A minibinder against a bacterial polyhydroxyalkanoic acid system protein

The starting design was a 76-residue minibinder that lay across the β-sheet of its target, a bacterial polyhydroxyalkanoic acid system protein. All structures and effects on binding described here were computed rather than measured.

Target sequence: MPLINLSVQHRRSLEEARQQLQMAVHKVQGQFGALVRQVTWSADRSWVRLDGLGFWVEMWVDAQEVHVSGDLPLLGKLLGSPVATGLKQIVQQTFQPKLS

Starting design: MLVDEWEAEDSNGEQAVVRFFRLEDGVVRMMFLGESYSERHQRLYRRYFRRFDRLVREGRDEEARELARAFARELA

The two are predicted to dock like this:
Amino acid sequence: MPLINLSVQHRRSLEEARQQLQMAVHKVQGQFGALVRQVTWSADRSWVRLDGLGFWVEMWVDAQEVHVSGDLPLLGKLLGSPVATGLKQIVQQTFQPKLS
Amino acid sequence: MLVDEWEAEDSNGEQAVVRFFRLEDGVVRMMFLGESYSERHQRLYRRYFRRFDRLVREGRDEEARELARAFARELA
Repeated sequence: MPLINLSVQHRRSLEEARQQLQMAVHKVQGQFGALVRQVTWSADRSWVRLDGLGFWVEMWVDAQEVHVSGDLPLLGKLLGSPVATGLKQIVQQTFQPKLS
Repeated sequence: MLVDEWEAEDSNGEQAVVRFFRLEDGVVRMMFLGESYSERHQRLYRRYFRRFDRLVREGRDEEARELARAFARELA
């Protein structure tokens, strides 16, 4: 049963990081939306929590990094690593630095 | 913003950390960053995290910080 914990440097302003967090949630909902039952945002949109059947995930940003913390107990037993891997890939892709 | 971190060990005895954050809106959070999580480590994390969340909802931020530190010590 997997805990997920990830911190990724984003090299963006805090406001840009908040916008990217919103985009990351949109991508998660697009890919895993049937599993997500509720999305809760902080007032300043620096923190978000996704709740679903048998799991929860929180994500937040600060001036240097995006952080992901979650617990997928039932989902991990049934779907295993692919959901955790997919979430990590979405976060890494969303916050990756621009490349030429 | 990272406020504090404490050394811990993961399930393989490798270096891990417990981190305590204060977000921009003042809310506090904790993270357990390691490479391996045994079933025991996962059960401990869930128990501490539930208590941590309760303290945060009640505005008891300093007690939440001390709880995160206690979690790191139990993992050592």

The binder's second strand set F21 and L23 against an aromatic patch formed by target W47, W60 and H67. On its third strand, R29 made a salt bridge with target E58, M31 rested among target N5, W60, H67 and S69, and the backbone of F32 hydrogen-bonded to target N5. Loop residue Y37 and first-helix residues Q42 and Y45 gathered around target L3. Further along that helix, R46 paired with target D71 and F49 leaned on target W56.

Each mutant was made from the best binder so far, the incumbent, and compared with it. Mutated positions always belong to the binder.

1. For R to N at position 29 with R to Q at position 46, predicted binding to the target was far lower. R29 had lain against target W47 and W60 while pairing with E58, and R46 had touched target M1 while pairing with D71. The mutant could not be placed reliably. Shorter, neutral amides cannot form those salt bridges, a plausible cause, though the two losses were not separated.

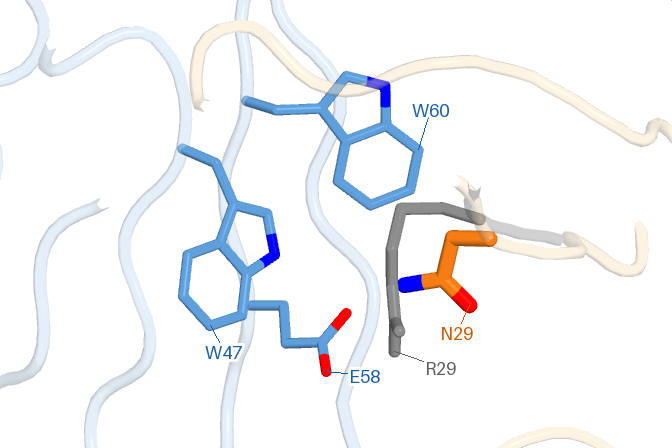
R to N at position 29, overlaid on the earlier design's pose, with the old side chain gray, the new one orange and target W47, E58 and W60 blue. Here and below, any dashes link polar atoms that lie close in one sampled model; the text follows the consensus of the predictions, so the two can differ.

2. V to R at position 27 with D to E at position 53 seemed to help predicted binding. On the third strand, V27 had made no lasting contact, whereas R27 reached target W47. Arginine's long side chain and flat charged end suit a tryptophan face. In the helix, D53 had sat near the like charge of target E58, while E53 had no steady partner. Either change could have helped, despite a lost hydrogen bond from Y45 to target S69. This mutant became the incumbent.

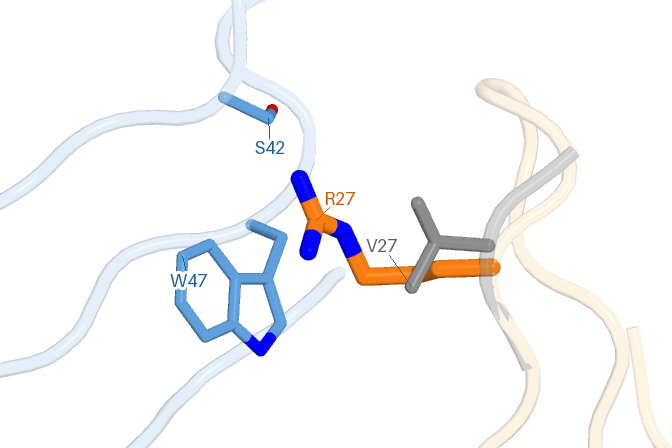
V to R at position 27, beside target S42 and W47.

3. The mutant with M to S at position 31 and Y to V at position 37 was predicted to bind worse. M31 had spanned target N5, W60, H67 and S69, but serine only grazed N5. Valine kept neither the tyrosine's contact with target L3 nor its hydrogen bond to N5. Both replacements were probably too short to fill the space.

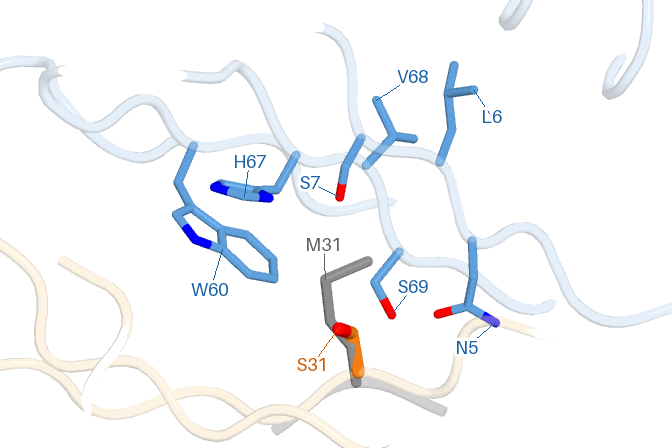
M to S at position 31, among target N5, W60, H67 and S69.

4. With M to W at position 31 and Y to L at position 37, the modelled association seemed to deteriorate. Tryptophan retained target N5 and W60, added L6 and S7, and hydrogen-bonded to the backbone of V68, but gave up H67 and S69. Leucine merely brushed target L3 and lacked the hydrogen bond to N5. Either the indole fitted less well than flexible methionine, or its gains could not offset the losses in the loop.

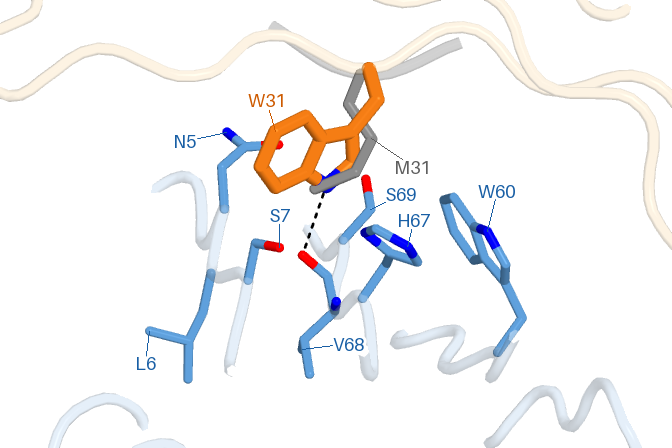
M to W at position 31, with target N5, L6, S7, W60 and V68.

5. The predicted outcome of L to E at position 23 with E to M at position 24 was a large loss of binding. L23 had nestled against target W47 and W60, and loop residue E24 against target L14 and S46. No dependable arrangement emerged for the mutant. Burying a carboxylate against tryptophans would probably be costly, although the methionine's part remained unknown.

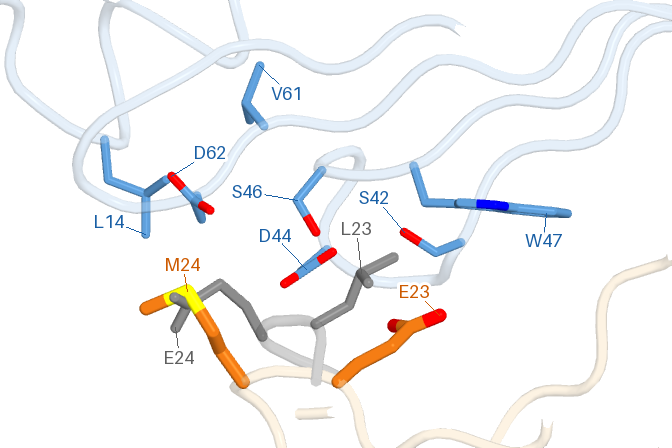
L to E at position 23 and E to M at position 24, near target L14, S46 and W47.

6. For L to Y at position 23 with L to F at position 33, computed binding was far lower. L23 had occupied the target's W47 and W60 patch, while L33 had touched target N5 and L6. The mutant's placement was too uncertain to reveal new contacts. Both replacements added bulk, and tyrosine may have crowded a site that fitted leucine.

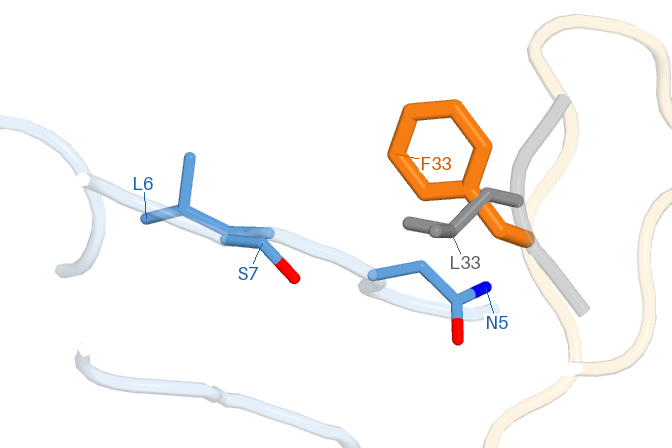
L to F at position 33, alongside target N5, L6 and S7.

7. Q to V at position 42 with Y to F at position 45 appeared to help predicted binding. Both helix residues had rested on target L3. They kept that contact, while V42 added target P2 and F45 added target W56. Neither old side chain was hydrogen-bonded to the target in the incumbent, so shedding their polar groups probably suited this nonpolar surface at little cost. Both mutations were carried forward.

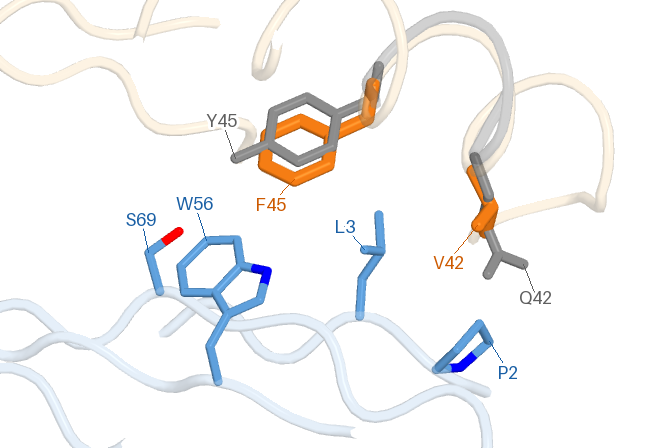
Q to V at position 42 and Y to F at position 45, with target P2, L3, W56 and S69.

8. The mutant carrying F to Q at position 21 and Y to T at position 37 was expected to bind far worse. F21 had pressed against target W60 and H67, and Y37 had covered target M1 and L3 while hydrogen-bonding to N5. No convincing complex was obtained. Exchanging both rings for smaller polar groups likely removed too much packing surface.

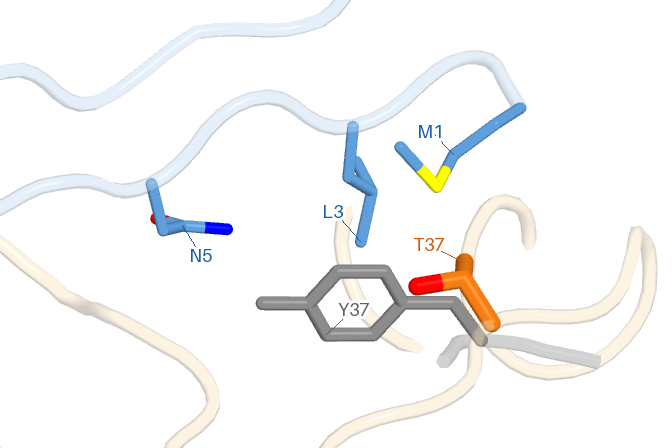
Y to T at position 37, superimposed on the earlier design's pose, with target M1, L3 and N5.

9. With F to L at position 32 and L to F at position 33, the modelled association seemed to hold. Position 32 kept its hydrogen bond to target N5, as a backbone interaction often can after substitution. F33 extended the leucine's contacts with target N5 and L6 to S7. Elsewhere, the backbone of binder M1 bonded to target D62, while M31 lost target H67. The incumbent stayed.

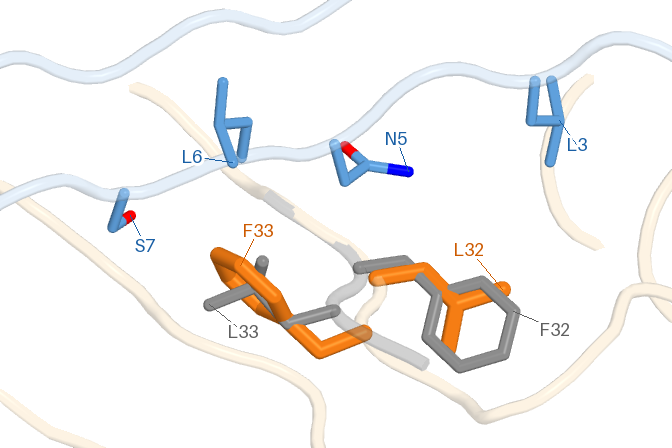
F to L at position 32 and L to F at position 33, along target L3, N5, L6 and S7.

10. The predicted result of E to L at position 24 with L to F at position 33 was essentially no change. Leucine touched target L14 and S46 just as glutamate had, suggesting that this loop contact did not need a charge. F33 again reached target S7, while F45 parted from target W56. Neither mutation was kept.

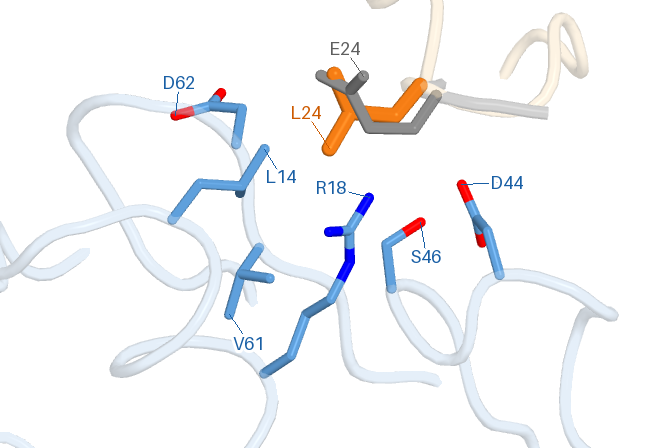
E to L at position 24, near target L14, R18 and S46.

11. For F to M at position 21 with L to H at position 23, predicted binding was far lower. Methionine preserved the contacts with target W60 and H67. Histidine, however, only skimmed target S46 and W47, where leucine had sat against W47 and W60. E24 also lost target L14, and M31 lost target N5. The contacts suggested that a polar ring filled the leucine's site poorly, without excluding a cost from methionine.

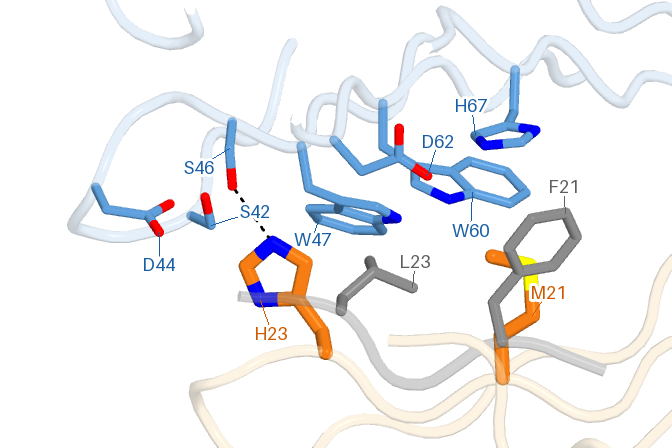
F to M at position 21 and L to H at position 23, facing target S46, W47, W60 and H67.

12. L to F at position 33 with R to E at position 57 seemed neutral for predicted binding. F33 added target S7 to N5 and L6, and F45 lost target W56. Helix position 57 had no stable target contact with either charge, which may explain why the reversal was tolerated. The incumbent was retained.

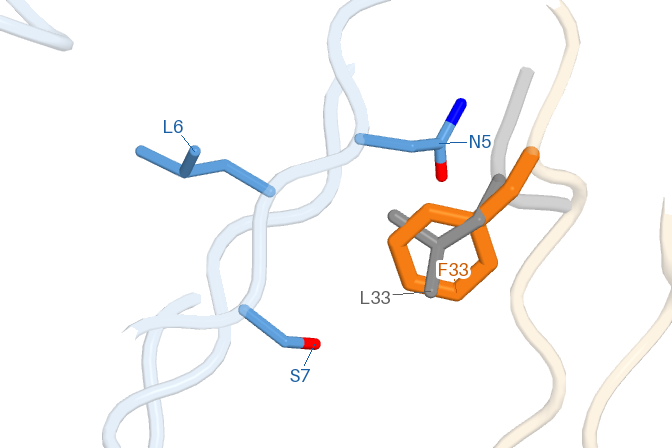
L to F at position 33, next to target N5, L6 and S7.

13. The mutant with F to Y at position 21 and Y to R at position 37 was predicted to bind about the same. Tyrosine kept an aromatic ring on target W60 and H67. Arginine held target M1 but gave up L3 and the hydrogen bond to N5, while binder F32 picked up target L3. That hydrogen bond therefore looked dispensable, at least here. The incumbent did not change.

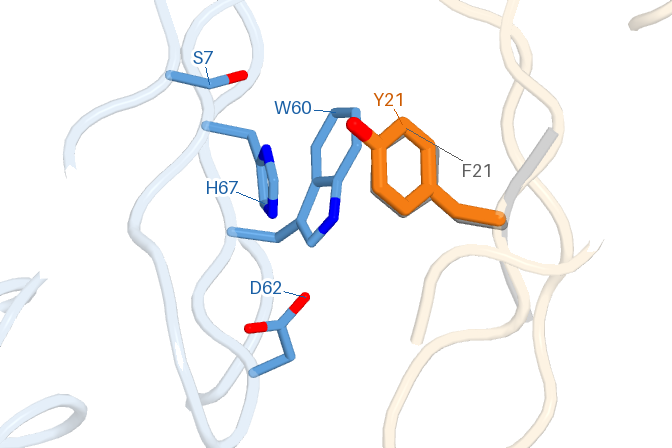
F to Y at position 21, with target S7, W60, D62 and H67.

14. With L to F at position 33 and F to H at position 49, the modelled association seemed to improve. F33 touched target N5 and L6 as leucine had, and H49 took over the contact with target W56. F32 also gained target L3, but these similar contacts explained little of the result. Histidine offers a smaller, more polar ring, and F33 had brought no gain in earlier pairings, yet neither mutation was tested alone. Both entered the incumbent.

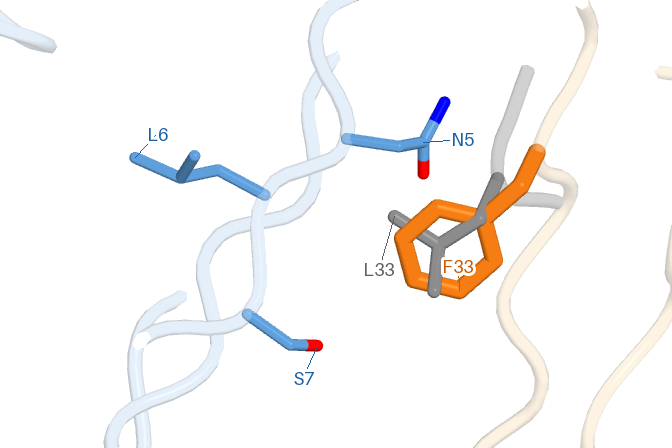
L to F at position 33, shown with target N5, L6 and S7.

15. The computed outcome of F to K at position 21 with E to D at position 24 was a large loss of binding. F21 had covered target W60 and H67, and E24 had touched target L14. The mutant found no trustworthy position. Lysine's charge probably suited the aromatic patch poorly, and the shorter aspartate may have contributed.

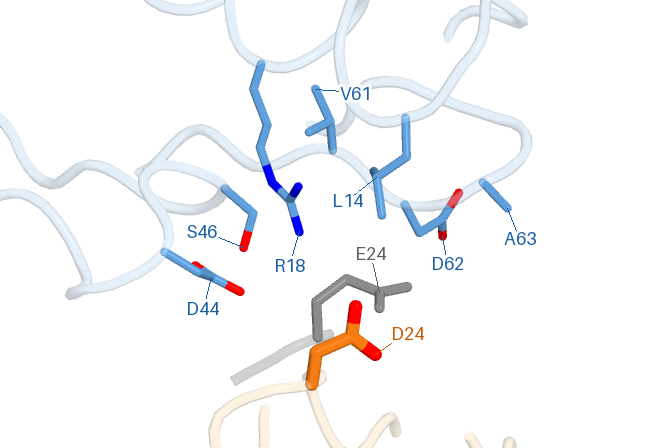
E to D at position 24, near target L14, R18, D44 and S46.

16. For A to V at position 8 with G to A at position 34, predicted binding was steady. These positions, on the first and third strands, had no persistent target contact before or after. A salt bridge that E53 made with target R49 in the incumbent disappeared without evident cost. Neither mutation was adopted.

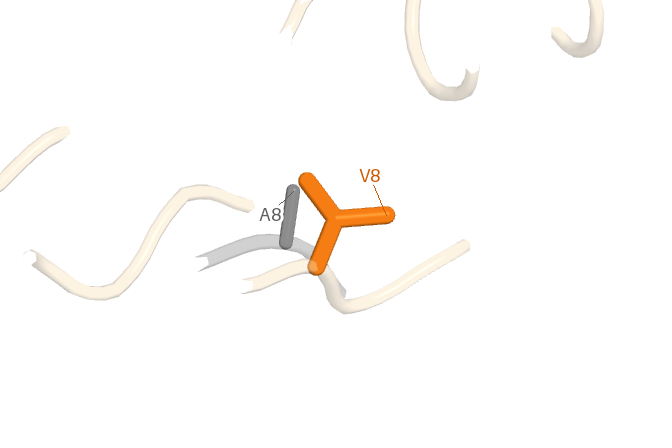
A to V at position 8, with no target residue near enough to be shown.

17. F to Y at position 20 with E to L at position 24 seemed to hurt predicted binding. Neither ring at position 20 engaged the target steadily, and L24 kept target L14 while adding S46. Elsewhere, F32 lost target L3 and E53 lost its bridge to target R49. Both L24 and the loss of that bridge had been tolerated before, so the cause remained unclear.

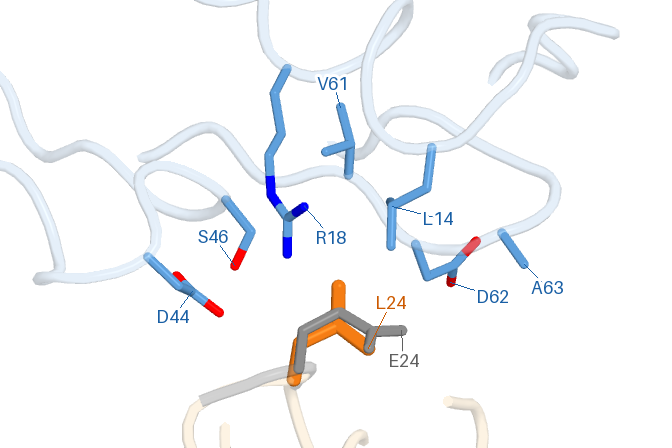
E to L at position 24, beside target L14, S46 and D62.

The best design overall was mutant 14, which had a confidently modelled interface and was predicted to bind far better than the start. It carried V to R at position 27, L to F at position 33, Q to V at position 42, Y to F at position 45, F to H at position 49 and D to E at position 53.

Final design: MLVDEWEAEDSNGEQAVVRFFRLEDGRVRMMFFGESYSERHVRLFRRYHRRFERLVREGRDEEARELARAFARELA

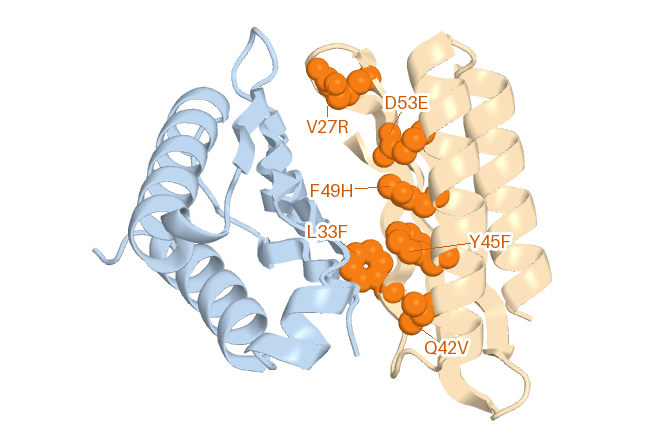
The final complex, with the target pale blue, the binder pale orange and side chains that differ from the start as orange spheres.

Because the mutations came in pairs, preferences at single positions remained inferences. Above all, the predictions favored nonpolar cover for target W47, W60 and H67: F or Y at binder position 21, leucine at 23 and methionine at 31, with arginine at 27 alongside. They favored keeping arginines at 29 and 46 opposite target E58 and D71. Along the helix, they favored valine at 42 and phenylalanine at 45 over target P2, L3 and W56, accompanied by histidine at 49 and glutamate at 53. Near target N5, the backbone hydrogen bond from position 32 survived with F or L, position 33 accepted either residue, and position 37 fared best with a long side chain, Y or R.

The changes to avoid, on these predictions, were glutamine or lysine at 21, charged or polar aromatic residues at 23, serine or tryptophan at 31 combined with a shorter residue at 37, and the joint removal of the arginines at 29 and 46.